Client: The target is Toxin, with this sequence: MSEKFYILSEAADQDLEDIFNFTLDKFGFDQAERYLLEIDLVFQNLIVHLELGKRRNEIKENLYSFTKDNHVIFYRVLDNHIRIVRILHGSRDIPNYF

The starting antibody Fv is: VH: QVQLQESGPGLVKPSETLSLTCTVSGFFLVFYQMHWVRQAPGKGLEWLGVIRLRGKTAYNTPFTSRLTISVDTSKNQFSLKLSSVTAADTAVYYCARHRSESLDHWGQGTLVTVSS VL: EIVLTQSPDFQSVTPKEKVTITCRASQSESDSFHWYQQKPDQSPKLLIKHTSEKASGIPSRFSGSGSGTDFTLTINSLEAEDAATYYCQQEDNYLWTFGQGTKLEIK

In silico complex, binder last:
Amino acid sequence: MSEKFYILSEAADQDLEDIFNFTLDKFGFDQAERYLLEIDLVFQNLIVHLELGKRRNEIKENLYSFTKDNHVIFYRVLDNHIRIVRILHGSRDIPNYF
Amino acid sequence: QVQLQESGPGLVKPSETLSLTCTVSGFFLVFYQMHWVRQAPGKGLEWLGVIRLRGKTAYNTPFTSRLTISVDTSKNQFSLKLSSVTAADTAVYYCARHRSESLDHWGQGTLVTVSS
Amino acid sequence: EIVLTQSPDFQSVTPKEKVTITCRASQSESDSFHWYQQKPDQSPKLLIKHTSEKASGIPSRFSGSGSGTDFTLTINSLEAEDAATYYCQQEDNYLWTFGQGTKLEIK
């Protein structure tokens, strides 16, 4: 049986890189690495427990969100994986990013 | 600029261990999954294995008993050790990075010849 | 383990022609199928990701398609610089395989 996985969209990939670089600049490499690993664990948990996220159909059909600290992870659920659509700071005006 | 550079001995004797290092720049190694791929002269590409976040590895089935991939994020390096080599392990060895776009950047490759 | 079989192994082509290369997987894969281009004495270069998405900087004459076990790379209006070996590749739970390669030469 194949292991479930996640895919980062190009936008989410850039969001994650921006988060890493911001954390690196403000808190140093060890904290940036730790936060990246924590985000990865969230993605792994979302793959296993698909209903952990909040359904966000008011934004887009089949969109889910999950909050990690000051960031909101947006994703879609597919047959054998999730697609991470965006990772946005919680203070942002969310509709402008979709 | 993203760069990956393989280095190591070009000649290895049969039964010995092939050791290679990939040195990276222009990106944070911890942020990517890192792969080794080889190509025997005149042959196709052969995936060897990957090292992922938290040091998790996966190796292509024929290599599980002989292959070790490791990483040193403080040196921006990851490495390959292949034990008990034979002439069949003569190949160009590539390192490559991966996150969301498959293998989007590759090193230039280094030829390793297994010969007495 | 998924075996990828490409067709043809070799093709000699005239510039401006349309070229089609196929790749058949021994098992079905979704969204985990890629194409690479390798010119003589160079490293492979990512060409098409996720079946049909062109990698950054790839000319519009390249396209990919497919589903299930059958995948296709198409080069519309071949150019001399496209002489290379092309490889398909799939991901299966981080266990990756490449096709045997298709070599294109220019007449």

Consultant: Every verdict on binding here, like every structure, comes from a computed prediction rather than a measurement.

Client: I number each chain sequentially, with H: for heavy, L: for light and no prefix for the target. The first candidate is H:S100→R/H:E101→K, in CDR-H3. The serine hydrogen-bonds to D13, and the glutamate grazes E10.

Consultant: It scores below the starting design, which remains the current lead. No reliable pose emerges, so contacts cannot explain the drop. Nearby acidic residues are apparently not enough to make this pair of positive charges useful.

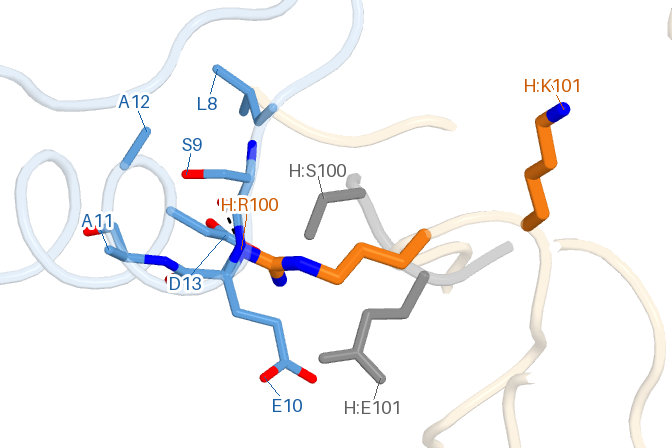
H:S100→R/H:E101→K beside target E10 and D13, with old side chains in gray, new ones in orange and target residues in blue. Throughout, dashed lines are the polar contacts of just the one model drawn; the text follows the consensus of the predictions, so the two can differ.

Client: What about H:R54→F in CDR-H2? The arginine lies against L37 and L41 and forms a salt bridge with D40.

Consultant: Predicted binding is reduced, and the phenylalanine's placement is uncertain. A ring could suit the leucines, but it cannot pair with D40, so losing the charge is a likely cost.

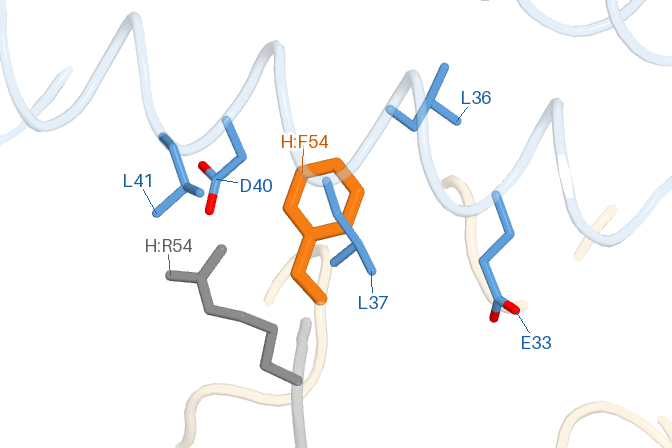
H:R54→F with target L37, D40 and L41.

Client: In CDR-L1, H:R54's counterpart for my next question is L:D31, which only brushes I7, H81 and R83. How does L:D31→F fare?

Consultant: It comes out about level and is not kept. The phenylalanine finds no lasting partner, and H:V30 loses its contact with F29. This position seems too peripheral for extra hydrophobic surface to help.

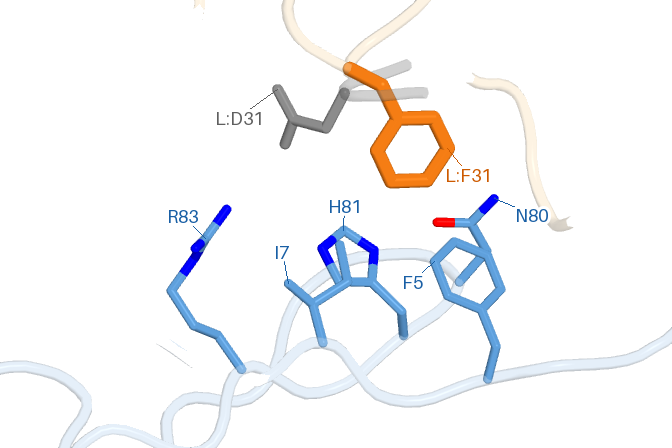
L:D31→F with target I7, H81 and R83.

Client: Take H:E101→Y/L:N93→K. The glutamate has only its glancing contact with E10, while the asparagine, in CDR-L3, rests against S2 and E3.

Consultant: The calculation disfavors the pair. Lysine near E3 sounds reasonable, but there is no dependable structure to show a salt bridge or to suggest which edit does the harm.

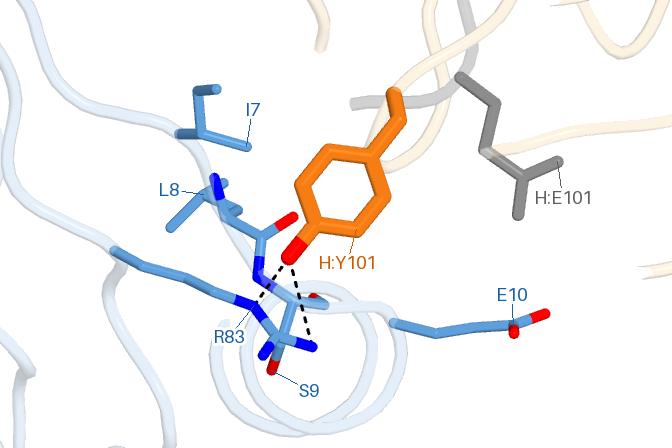
H:E101→Y with target I7, E10 and R83.

Client: And H:V30→Y? This CDR-H1 valine sits against F20, F29 and E33.

Consultant: That candidate comes out behind in the prediction, with no trustworthy pose. My inference is that a site fitting a compact valine has too little room for tyrosine, however attractive its aromatic neighbors look.

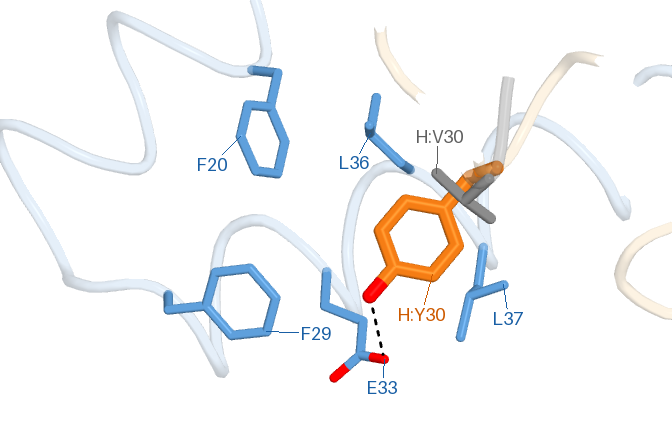
H:V30→Y with target F20, F29 and E33, the old binder overlaid on the new pose.

Client: Consider H:R99→F/H:E101→T. The CDR-H3 arginine forms salt bridges with D13 and E17 and hydrogen-bonds to the D13 backbone. The glutamate skims E10.

Consultant: This scores below the current lead, and neither new side chain can be placed reliably. D13 and E17 lie one helical turn apart, forming an acidic patch. Removing their positive partner probably hurts, although the threonine may contribute too.

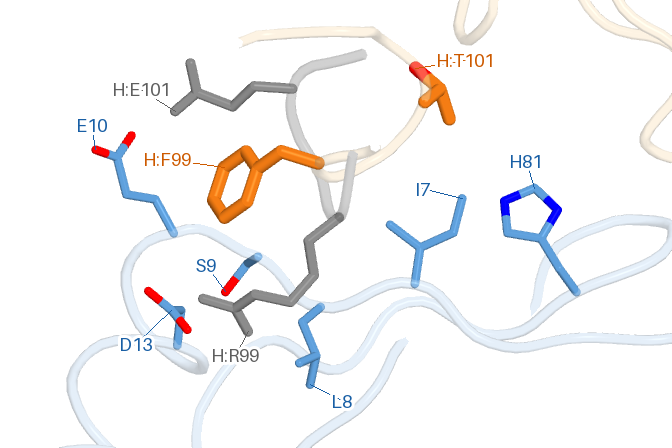
H:R99→F/H:E101→T with target I7, E10 and D13, the old binder overlaid on the new pose.

Client: H:S102, also in CDR-H3, has no stable contact with the target. What does H:S102→Y do?

Consultant: Predicted binding is greatly improved, and this becomes the current lead. The tyrosine lies against E10 and hydrogen-bonds to it. Other hydrogen bonds appear, from H:Y32 to E17 and from H:R99 to Q14, while H:S100 trades its bond with D13 for one with the L8 backbone. The gain may reflect both the longer reach of tyrosine and a resettling of the surrounding loops.

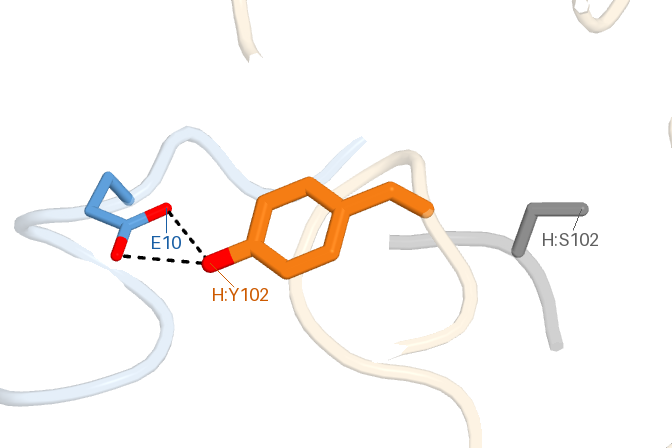
H:S102→Y with target E10.

Client: On that background comes H:V30→P/H:Y102→F. The valine touches F20, F29 and E33, and the tyrosine has its hydrogen bond to E10.

Consultant: It falls far behind in the prediction and yields no convincing pose. Proline restricts the backbone and could distort CDR-H1, while phenylalanine lacks the hydroxyl for bonding to E10. Either or both could be responsible.

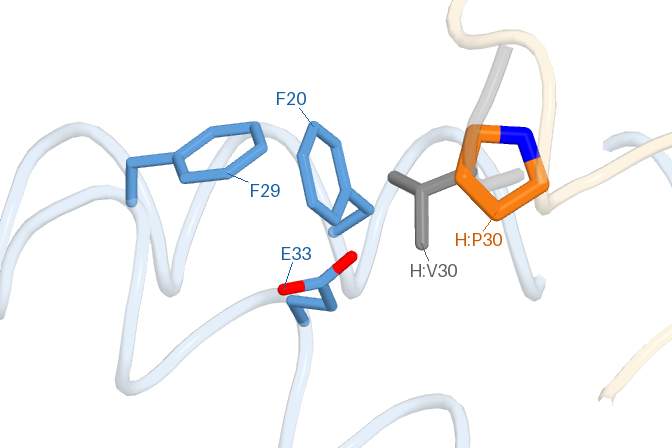
H:V30→P with target F20, F29 and E33.

Client: How about H:R99→S/L:E29→P? The arginine now engages D13, Q14 and E17, and the CDR-L1 glutamate hydrogen-bonds to N80.

Consultant: This pair is strongly disfavored by the calculation, and its contacts are uncertain. Serine has neither the reach nor the charge of arginine, and proline gives up a hydrogen-bonding side chain. Both candidates lacking H:R99 lose ground, which suggests it matters, though neither changes it alone.

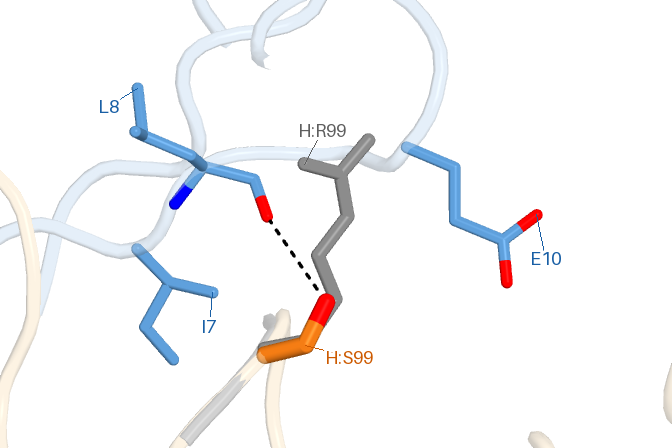
H:R99→S with target I7, L8 and E10, the old binder overlaid on the new pose.

Client: In CDR-H1, H:F31 nestles among L16, E17, F20 and L36. What happens with H:F31→L?

Consultant: Predicted binding is essentially unchanged, so the current lead stays. Leucine reaches the same residues, and H:V30 picks up L36. The aromatic ring appears dispensable here.

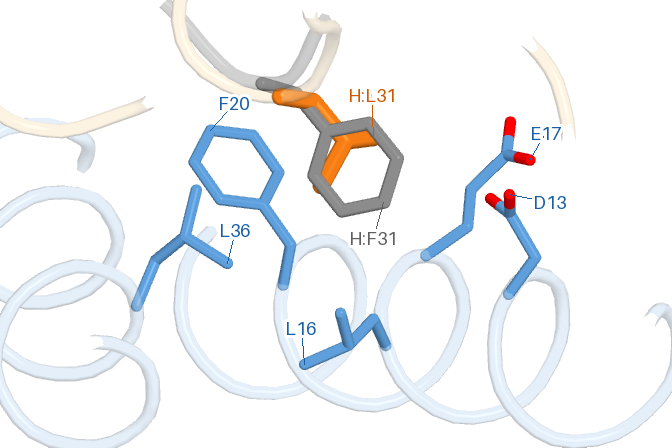
H:F31→L with target L16, E17, F20 and L36.

Client: Then H:F31→T/H:Y32→R changes that same phenylalanine along with its neighbor, the tyrosine that hydrogen-bonds to E17.

Consultant: It scores above the current lead and replaces it, so both edits carry forward. Threonine keeps F20 and L36 but lets go of L16 and E17. The new arginine forms salt bridges with D13 and E17, while H:R99 loses its packing against D13. A second positive charge at the acidic patch is the likely benefit, but this candidate alone cannot separate the edits.

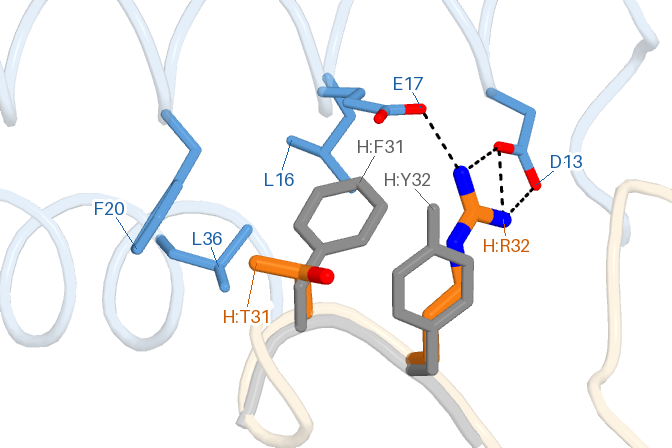
H:F31→T/H:Y32→R with target D13, E17, F20 and L36.

Client: What of H:R32→L/H:E101→D? The arginine pairs with D13 and E17. In the current lead, the glutamate leans on I7 and forms a salt bridge with R83.

Consultant: Predicted binding is reduced. Aspartate preserves the contacts with I7 and R83, but leucine finds no stable partner. H:R99 also loses its salt bridges to E10 and D13, H:S100 loses its bond to the E10 backbone, and L:E53 comes close to the like-charged E10. This points toward the missing arginine, although the shorter aspartate could also shift CDR-H3.

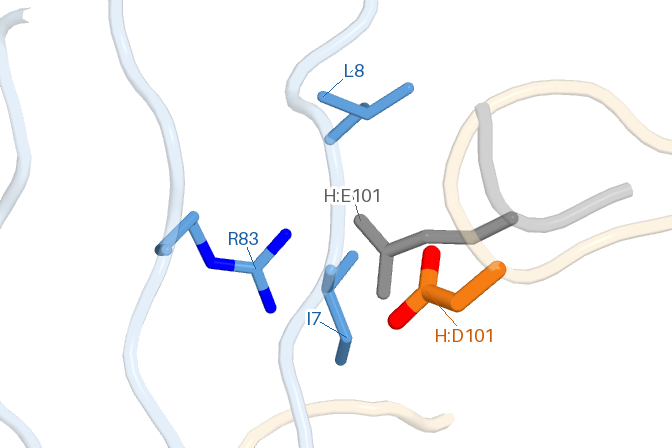
H:E101→D with target I7, L8 and R83.

Client: Another candidate is H:Y102→E/L:Y94→Q. The heavy-chain tyrosine holds E10. The light-chain one, in CDR-L3, rests on F5 and hydrogen-bonds to the Y6 backbone.

Consultant: It scores about the same and is not adopted. The glutamate makes no steady contact, L:K49 and L:H50 both release E10, and L:N93 leaves F5. However, glutamine keeps F5 and hydrogen-bonds to E3, L:D31 gains L78 and H81, and H:L53 gains L37. These gains may offset the losses, so tyrosine at H:102 is not indispensable in every setting.

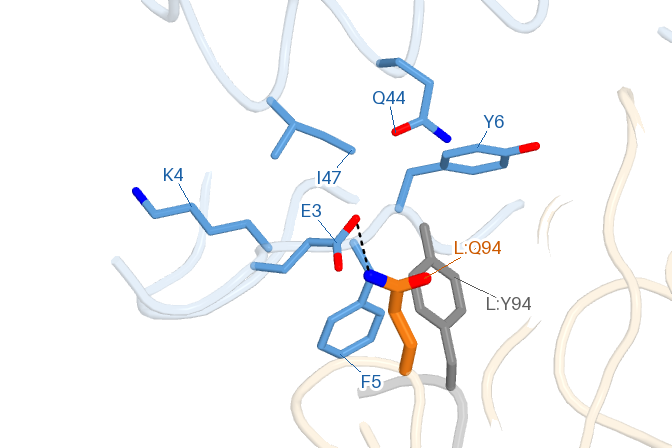
L:Y94→Q with target E3, F5 and Y6.

Client: And H:T31→L, where the threonine touches F20 and L36?

Consultant: The calculation has no clear preference, and threonine stays. Leucine adds contact with E17, H:V30 reaches L36, and H:S100 and L:H50 settle against E10, all without evident benefit. Since leucine matches both phenylalanine and threonine at this position, the earlier paired gain most likely comes from H:Y32→R.

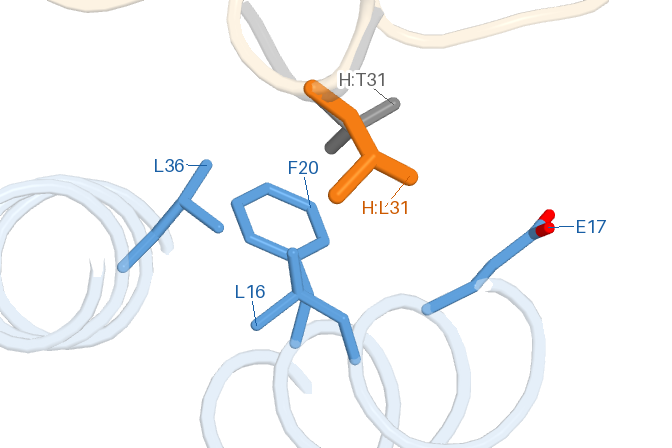
H:T31→L with target E17, F20 and L36.

Client: H:F28, in CDR-H1, lies against F20, L24 and F29. How does H:F28→Y compare?

Consultant: It ties roughly with the current lead in the prediction and is set aside. Tyrosine covers the same hydrophobic patch, suggesting that the ring does the work and the hydroxyl is merely tolerated.

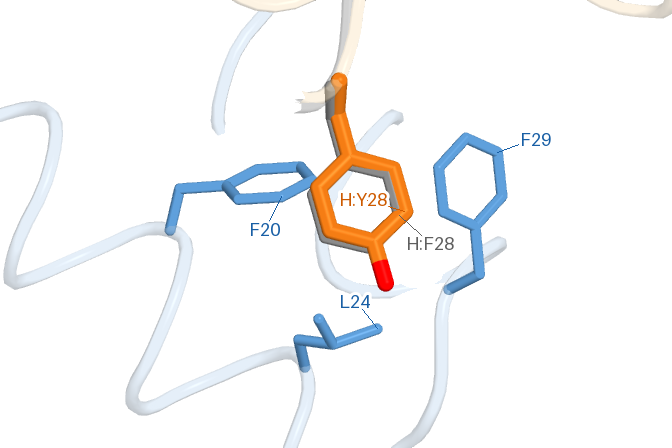
H:F28→Y with target F20, L24 and F29.

Client: Suppose it is combined as H:F28→Y/H:L53→I. The phenylalanine sits on that patch, and the CDR-H2 leucine rests against D40.

Consultant: Again, predicted binding is about unchanged, and neither edit is kept. Tyrosine retains the ring's contacts, while isoleucine only grazes L37. H:R54 loses L37, and H:V30 gains L36. The exact packing at H:53 seems to matter little between these similar side chains.

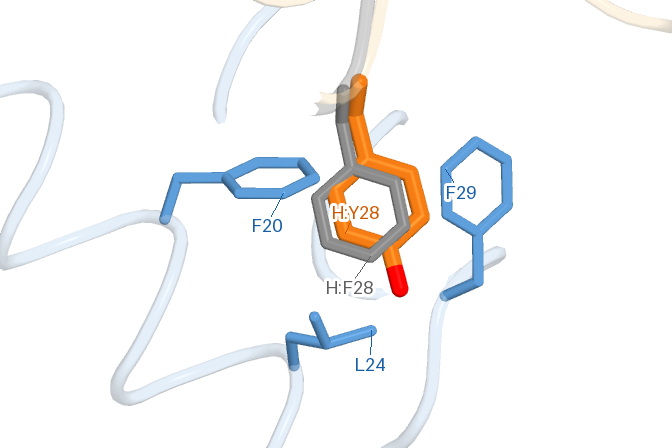
H:F28→Y in the paired candidate, with target F20, L24 and F29.

Client: Which design is best overall?

Consultant: The one carrying H:F31→T/H:Y32→R/H:S102→Y. It scores far above the start, and its interface is predicted with confidence. Its sequence is: VH: QVQLQESGPGLVKPSETLSLTCTVSGFFLVTRQMHWVRQAPGKGLEWLGVIRLRGKTAYNTPFTSRLTISVDTSKNQFSLKLSSVTAADTAVYYCARHRSEYLDHWGQGTLVTVSS VL: EIVLTQSPDFQSVTPKEKVTITCRASQSESDSFHWYQQKPDQSPKLLIKHTSEKASGIPSRFSGSGSGTDFTLTINSLEAEDAATYYCQQEDNYLWTFGQGTKLEIK

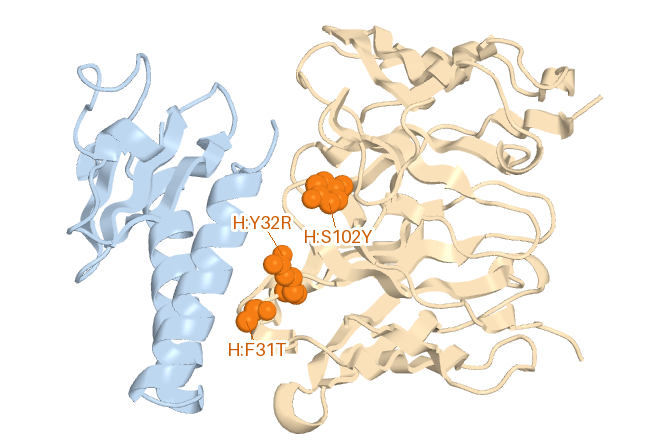
The whole final complex, with the target in pale blue, the binder in pale orange and side chains that differ from the start as orange spheres.

Client: So what does this target want from a binder?

Consultant: The predictions favor positive charges and hydrogen-bond donors along its acidic helix. H:R32 and H:R99 pair with D13 and E17, while H:R99, H:Y102, L:K49 and L:H50 surround E10. Tyrosine in place of serine at H:102 gives the clearest single gain, though contacts elsewhere may compensate for its absence. Arginine is also favored over phenylalanine at H:54, facing D40.

The hydrophobic patch around F20 takes an aromatic ring at H:28 and a compact valine at H:30, while H:31 accepts phenylalanine, leucine or threonine. Along the target's strands, the modelled interface uses H:S100 against the L8 backbone, an acid at H:101 facing R83, and L:Y94 against F5, though no candidate isolates their value.

The predictions argue against tyrosine at H:30 and against replacing those arginines with uncharged residues. They also disfavor prolines at H:30 and L:29 and positive charges at H:100 and H:101, with the caution that this evidence, like that for removing H:R32 or H:R99, comes from paired edits.